Designing a minibinder against a Methylophaga TetR family protein

The target is a TetR family transcriptional regulator C-terminal domain-containing protein from Methylophaga.

Target sequence: MIVFLLNTQHSPITRIRHYLEAGLQRIEAGQCKRGCLIGTLGQELSSQNETFRSRLDAVFETWKQQFSRCLQAAIHDGELPDDADIGALAEFLLSGWQGAILRAKMQQNVAPIRAFIHLMFKHVLTNQTARIE

Starting binder sequence: SYTEEDEELVNKYVELSKKMPNLSEKVINFIKRFEEKGFEDPDLEDSLHEAGKDMLKELINKLNKGEDVDEVLELLDVTIKIALVFQ

Predicted complex (target, then binder):
């Protein structure tokens, strides 16, 4: 799914949307029976072994960086405010995505993922600061 | 599309697996699916997930017994990197 973040045929924000939508479709096709393997290992093992905790943290930082590159490009394209906090947005995007997958597994439907995607693009990944203020 | 670097991750997984006694059937199934269809197998990601859960159980068991976990951790590290390819 990282390939969606690299597809320059689409705007940076649209790349992120397509990434999340492809994840939704994959989870729905699997009938919500599986969560994220990386997230599952992180939850089970981070307090069990410091070396594994550090390796998982590095993997999540790498994952977050892929979103950060898209978010930085989104600032350059005017899809996000010039003063957007890329680090916070990428952290929130990754963390929220993991939480939505967890809840979709628990609920056995994709409603939490649909809600996350909707709110992310309606209220978070938008150039609406001038409207709010 | 998947790259040569992506295939190298699975090759490393196979190499690490050969060093381990008493491999989980889920690990063997993942390797078999990759050898037969590669990344084109629609069930490949699912089989990696099942293998990863079995290796997690093995890691927890070894930790509880105070056994050496280095080989299991190394395989899980590669498992995570391959899982990231699907993300």
């Amino acid at each position: 799914m990282i390939v969606f973040l690299l597809n320059t045929q689409h705007s940076p924000i649209t790349r992120i949307r397509h990434y999340l939508e492809a994840g939704l479709q994959r989870i729905e096709a699997g009938q919500c029976k599986r969560g994220c393997l990386i997230g599952t290992l992180g939850q089970e093992l981070s307090s069990q072994n410091e070396t594994f905790r550090s390796r998982l943290d590095a993997v999540f930082e790498t994952w977050k960086q892929q979103f950060s590159r898209c978010l930085q490009a989104a600032i350059h394209d005017g899809e996000l405010p010039d003063d957007a906090d890329i680090g916070a947005l990428a952290e929130f995007l990754l963390s929220g995505w993991q939480g939505a997958i967890l809840r979709a597994k628990m609920q056995q439907n994709v409603a939490p993922i649909r809600a996350f995607i909707h709110l992310m693009f309606k209220h978070v990944l938008t150039n609406q600061t001038a409207r709010i203020e | 599309s998947y790259t040569e670097e992506d295939e190298e991750l699975v090759n490393k997984y196979v190499e690490l697996s050969k060093k381990m006694p008493n491999l989980s059937e889920k690990v063997i199934n993942f390797i078999k699916r990759f050898e037969e269809k590669g990344f084109e197998d629609p069930d490949l990601e699912d089989s990696l997930h099942e293998a990863g859960k079995d290796m997690l159980k093995e890691l927890i068991n070894k930790l509880n017994k105070g056994e050496d976990v280095d080989e299991v951790l190394e395989l899980l590290d590669v498992t995570i990197k391959i899982a990231l390819v699907f993300q």

All structures and outcomes here are computed predictions, and none has been tested by experiment.

The first candidate swaps isoleucine 80 to serine and leucine 84 to methionine in the binder's fourth helix. In their presence, predicted binding appears unaffected. Serine replaces a hydrophobic side chain with a small polar one, but neither this candidate nor the starting design has a reliable placement on the target, so there are no contacts to compare. The starting design remains the baseline, the best design so far.

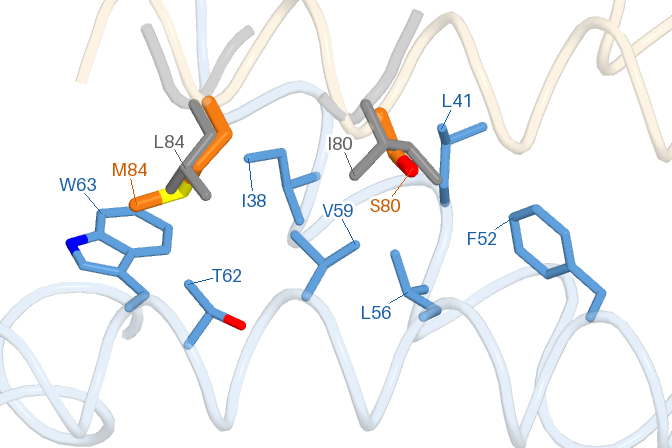
Binder swaps isoleucine 80 to serine and leucine 84 to methionine near target Ile38, Phe52 and Trp63, with old side chains gray, new ones orange and target residues blue. Here and below, any dashes link polar atoms that lie close in one sampled model; some don't hold up in repeat predictions, and the text doesn't count them.

The next candidate changes histidine 49 to asparagine in the third helix, with leucine 76 to tryptophan and leucine 84 to alanine in the fourth. What these swaps do to predicted binding is weaken it. One leucine gives way to a bulky ring and another to a methyl group, but without a credible complex the cause is unknown. All are dropped.

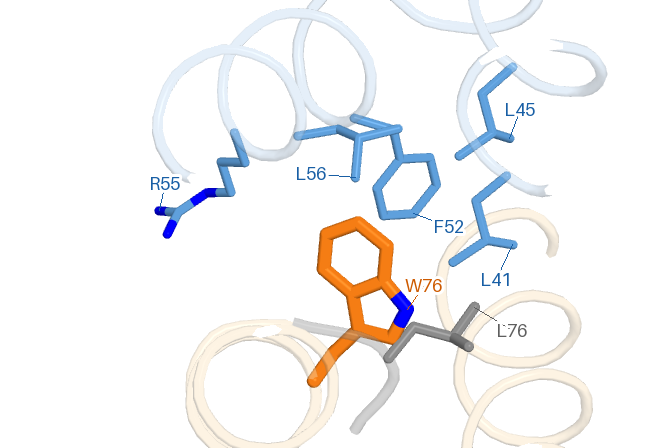
Binder leucine 76 to tryptophan, with target Leu41, Leu45 and Phe52.

Another combines glutamate 45 to aspartate, isoleucine 80 to lysine and the terminal glutamine 87 to asparagine. Its modelled interaction loses strength against the baseline. Lysine puts a charge on a hydrophobic position, though the placement is too uncertain to blame it. The baseline stands.

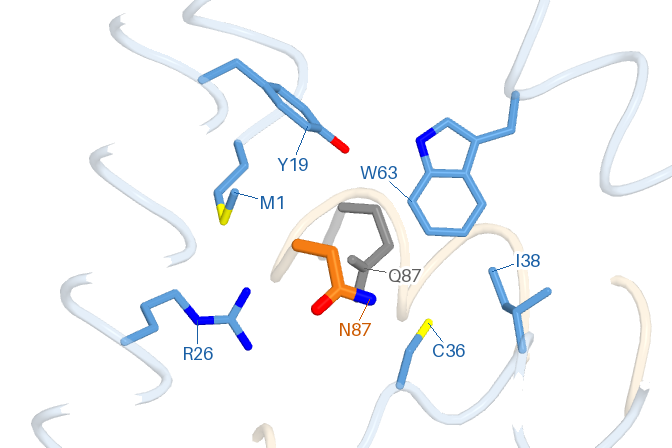
Binder glutamine 87 to asparagine, with target Met1, Tyr19 and Trp63.

Leucine 56 to tyrosine and leucine 63 to phenylalanine, both in the third helix, come with phenylalanine 86 to methionine. This variant's predicted engagement with the target likely remains steady. Redistributing aromatic rings yields no defined interface, and the swaps are not kept.

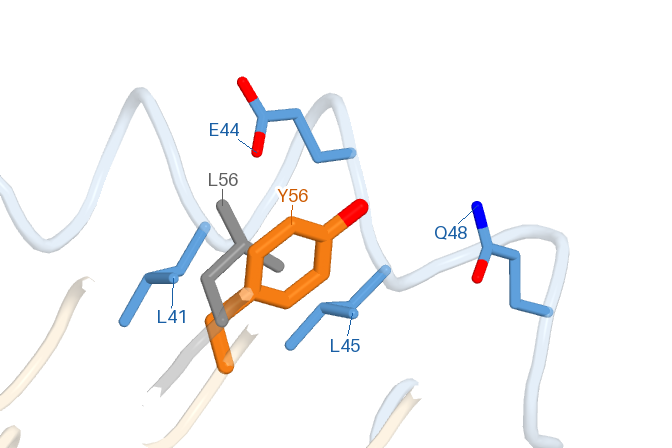
Binder leucine 56 to tyrosine, with target Leu41, Glu44 and Leu45.

The pair leucine 56 to isoleucine and leucine 73 to phenylalanine is predicted to be neutral for binding. Both positions stay hydrophobic while changing shape, and the binder still has no settled position. The baseline is unchanged.

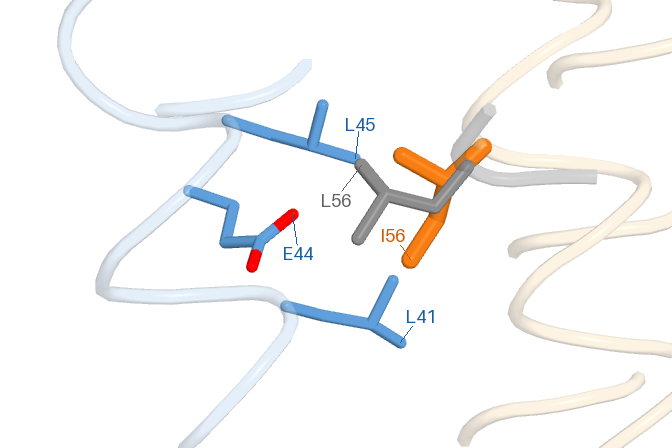
Binder leucine 56 to isoleucine, with target Leu41, Glu44 and Leu45.

Once glutamate 45 to aspartate is made alone, the computed interaction is preserved as in the baseline. The side chain keeps its charge and loses one carbon, with no identifiable partner either way. This candidate is set aside.

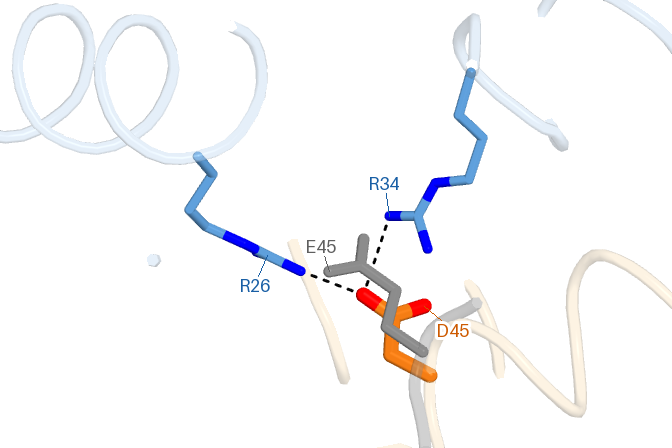
Binder glutamate 45 to aspartate, with target Arg26 and Arg34.

In the presence of histidine 49 to leucine, leucine 56 to tryptophan and leucine 84 to valine, predicted binding appears diminished. The complex remains unresolved, so no contact explains the loss. The starting design is retained.

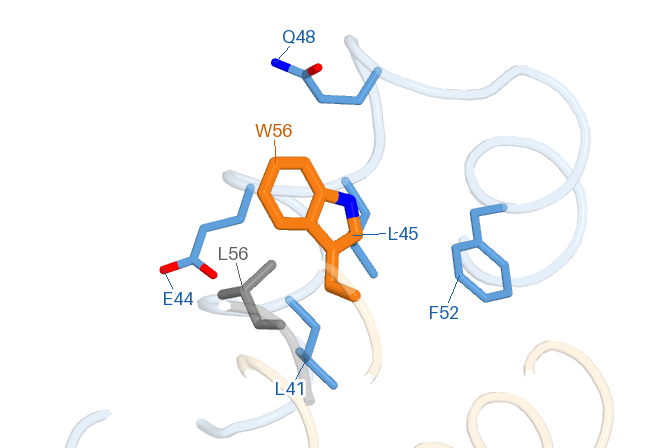
Binder leucine 56 to tryptophan, with target Leu41, Leu45 and Phe52.

The next candidate swaps leucine 73 to isoleucine, isoleucine 80 to leucine and glutamine 87 to alanine. What they do to predicted binding is strengthen it greatly, and the binder now takes a definite position. Its Leu80 nestles among target Ile38, Leu41, Phe52, Leu56 and Val59, a hydrophobic patch well suited to an aliphatic side chain. Binder Ile73 rests against target Thr51. Binder Ala87 lies against target Trp63, and its backbone forms hydrogen bonds with target Tyr19 and the backbone of target Met1. Burying Leu80 plausibly anchors the helix, but the three swaps share the credit. All enter the new baseline.

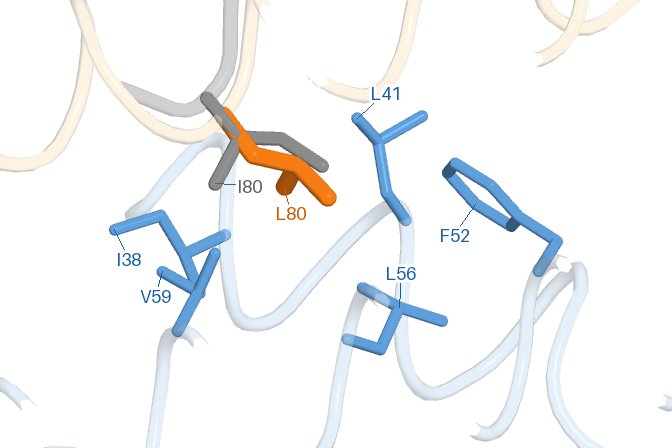
Binder isoleucine 80 to leucine, with target Ile38, Leu41, Phe52, Leu56 and Val59.

With leucine 59 to phenylalanine in the third helix, the modelled interaction gains strength over the baseline. The leucine touches only target Leu45, whereas the ring keeps that contact and also reaches Asn49 in a target loop. The broader side chain probably covers more surface at the edge of the hydrophobic patch. Phe59 is carried forward.

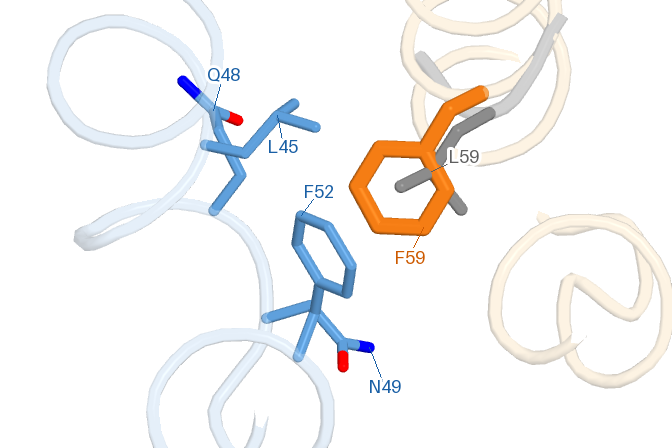
Binder leucine 59 to phenylalanine, with target Leu45, Gln48, Asn49 and Phe52.

Glutamate 45 to aspartate returns, now with glutamate 50 to aspartate on the same helix. This variant's predicted engagement likely intensifies. In the baseline, binder Glu45 forms salt bridges with both target Arg26 and Arg34, while binder Glu50 has no lasting partner. Afterward, Asp45 pairs with Arg26 and Asp50 with Arg34. Giving each arginine its own short acid may explain the gain. Binder Ala87 also adds a backbone hydrogen bond to target Ile2, although binder Lys53 now approaches the like-charged target Lys105. The earlier test of Asp45 alone lacked a defined interface and cannot apportion the credit. Both aspartates join the baseline.

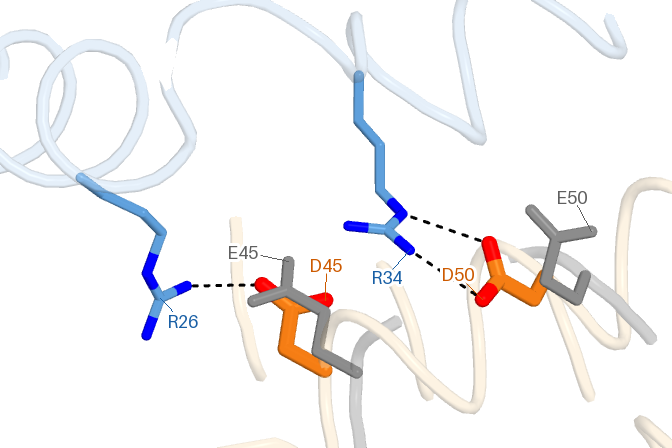
Binder glutamates 45 and 50 to aspartate, with target Arg26 and Arg34.

The pair aspartate 50 to glutamate and leucine 80 to isoleucine is predicted to be strongly unfavorable for binding. Binder Glu50 loses the salt bridge to target Arg34. Binder Ile80 touches the same target residues as leucine, yet binder Ile60 comes away from target Leu45 and Gln48. Isoleucine branches closer to the backbone and may seat the helices differently, but the lost salt bridge could matter as much. Asp50 and Leu80 stay.

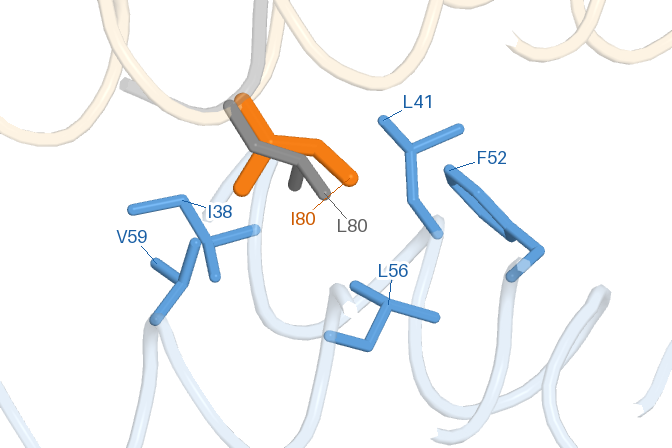
Binder leucine 80 to isoleucine, with target Ile38, Leu41, Phe52, Leu56 and Val59.

Once alanine 83 to glycine and phenylalanine 86 to methionine are made near the end of the fourth helix, the computed interaction is severely undermined. Binder Ala83 sits against target Ile38, which glycine only grazes, and glycine also tends to destabilize helices. Binder Met86 keeps the hydrogen bond to target Arg26, which comes from the backbone, while binder Ile60 loses target Gln48. The missing methyl group is a plausible cause, though it is not tested alone. Neither swap is kept.

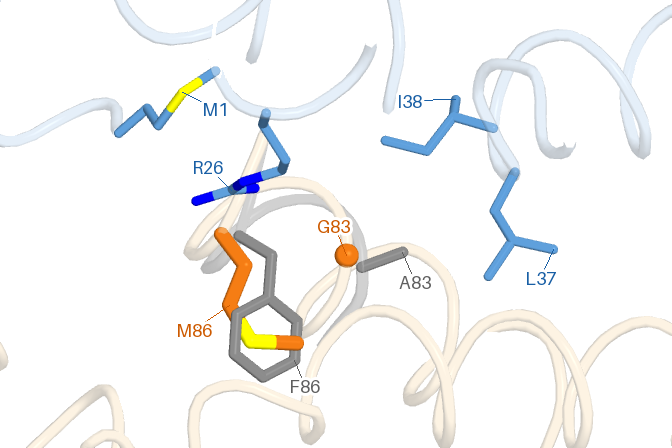
Binder alanine 83 to glycine and phenylalanine 86 to methionine, with target Arg26, Leu37 and Ile38.

In the presence of leucine 80 to tryptophan and leucine 84 to isoleucine, predicted binding appears greatly diminished. Binder Trp80 gains target Arg55 but loses Ile38. Binder Leu84 contacts target Ile38, Thr62 and Trp63, whereas Ile84 reaches only Val59. Binder Ile73 picks up target Phe52, but binder Ile60 loses both its partners. The pattern suggests that added bulk, altered branching or both shift the binder out of register. The baseline keeps both leucines.

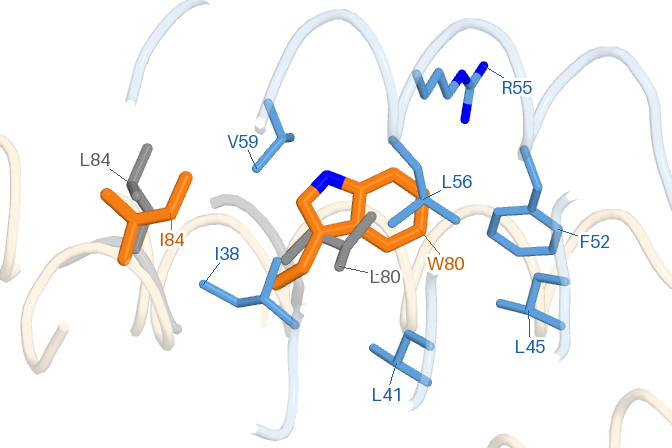
Binder leucine 80 to tryptophan and leucine 84 to isoleucine, with target Ile38, Phe52, Arg55 and Val59.

Three swaps in the third helix follow: histidine 49 to tyrosine, lysine 53 to methionine and methionine 55 to isoleucine. What they do to predicted binding is weaken it. Binder His49 lies against target Arg34 and Leu37. Tyrosine adds target Gly35 and Cys36, with hydrogen bonds to the Gly35 backbone and to target Lys105. Binder Met53 removes the like-charge pairing and touches target Thr40, while binder position 55 has no steady partner in either form. Contacts farther along rearrange, however: binder Phe59 trades target Asn49 for Gln48, and binder Ile60 disengages. These shifts may outweigh the local gains, and the candidate is dropped.

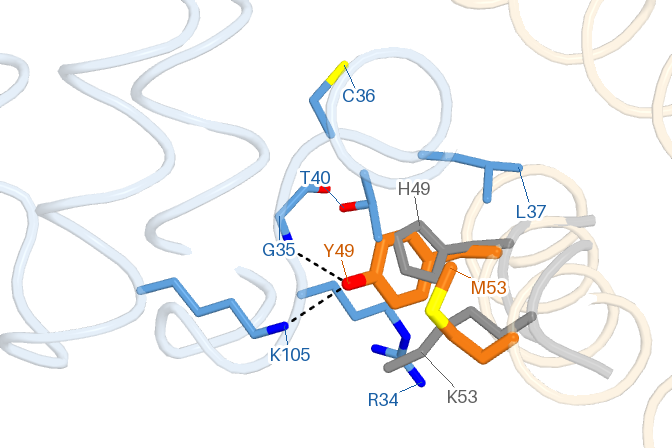
Binder histidine 49 to tyrosine and lysine 53 to methionine, with target Arg34, Gly35, Thr40 and Lys105.

Histidine 49 to tyrosine is next paired with glutamate 74 to aspartate in the fourth helix. The modelled interaction loses strength against the baseline. Binder Tyr49 makes the same added contacts, and binder Asp74 gives up only a marginal contact with target Arg55. The contacts do not explain the decline. Tyrosine is suspect because both candidates share it, but it is never isolated. The baseline holds.

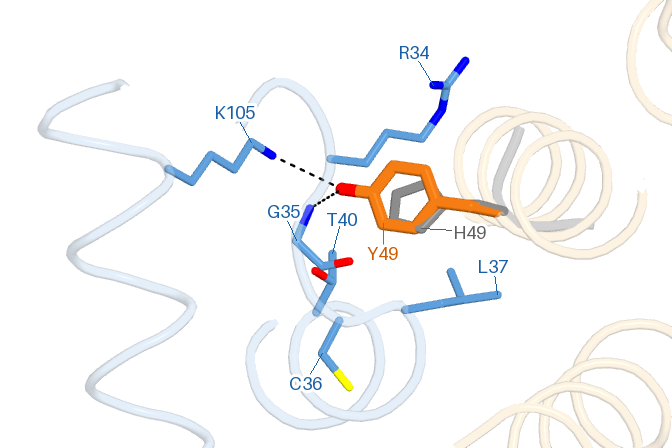
Binder histidine 49 to tyrosine, with target Arg34, Gly35, Cys36, Leu37 and Lys105.

With histidine 49 to asparagine and phenylalanine 86 to tryptophan, predicted engagement likely fades sharply. The smaller binder Asn49 keeps target Arg34 but loses Leu37. Binder Trp86 adds packing against target Arg26 and a backbone hydrogen bond to target Met1, yet binder Asp46 stops packing against target Arg34 and binder Ile60 loses target Gln48. Either swap could be disturbing the third helix's fit, and neither is adopted.

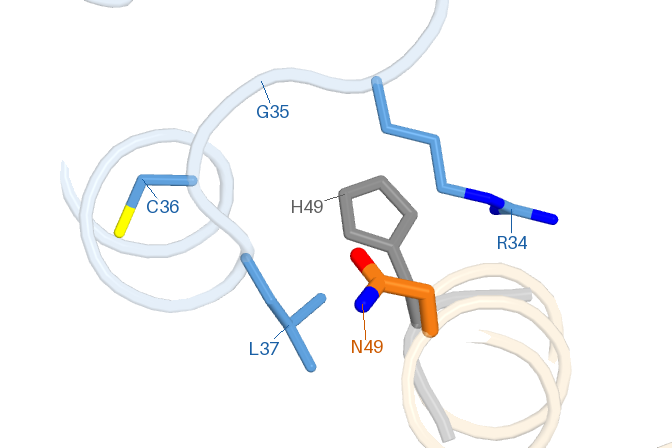
Binder histidine 49 to asparagine, with target Arg34, Gly35, Cys36 and Leu37.

The best design overall carries Asp45, Asp50, Phe59, Ile73, Leu80 and Ala87. It has a confidently modelled interface and is predicted to bind far better than the starting design.

Final binder sequence: SYTEEDEELVNKYVELSKKMPNLSEKVINFIKRFEEKGFEDPDLDDSLHDAGKDMLKEFINKLNKGEDVDEVIELLDVTLKIALVFA

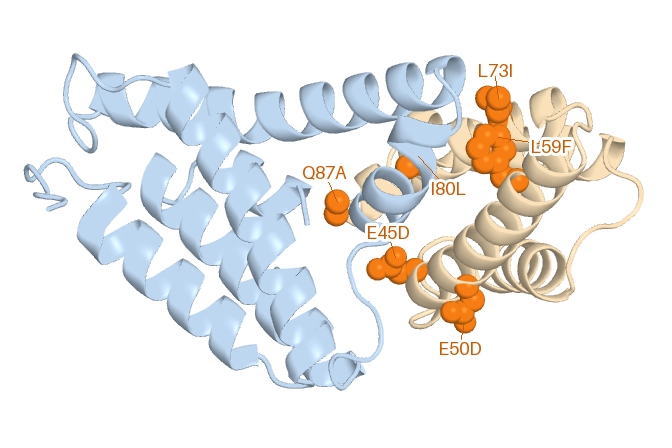
The whole final complex, with the target pale blue, the binder pale orange and side chains that differ from the start as orange spheres.

Against this target, the predictions favor a closely fitted hydrophobic core. On the binder's fourth helix, leucines at 76, 80 and 84 and alanine at 83 cover the target surface formed by Ile38, Leu41, Phe52, Val59 and Trp63, flanked by binder Ile73 and a small Ala87 that hydrogen bonds through its backbone. On the third helix, binder Leu56, Phe59 and Ile60 gather around target Leu45, with Phe59 the only swap shown to help on its own. Around this core they favor short acids facing the target's arginines: binder Asp45 for Arg26, Asp46 and Asp50 for Arg34, and Asp77 for Arg55.

The predictions argue against isoleucine or tryptophan at binder position 80, isoleucine at 84, glycine at 83, glutamate at 50 and replacing His49 or Phe86, although each was tested only alongside other swaps. They also caution against chasing extra local contacts, since most candidates that weaken the established interface in the models also pull binder Ile60 away from target Gln48.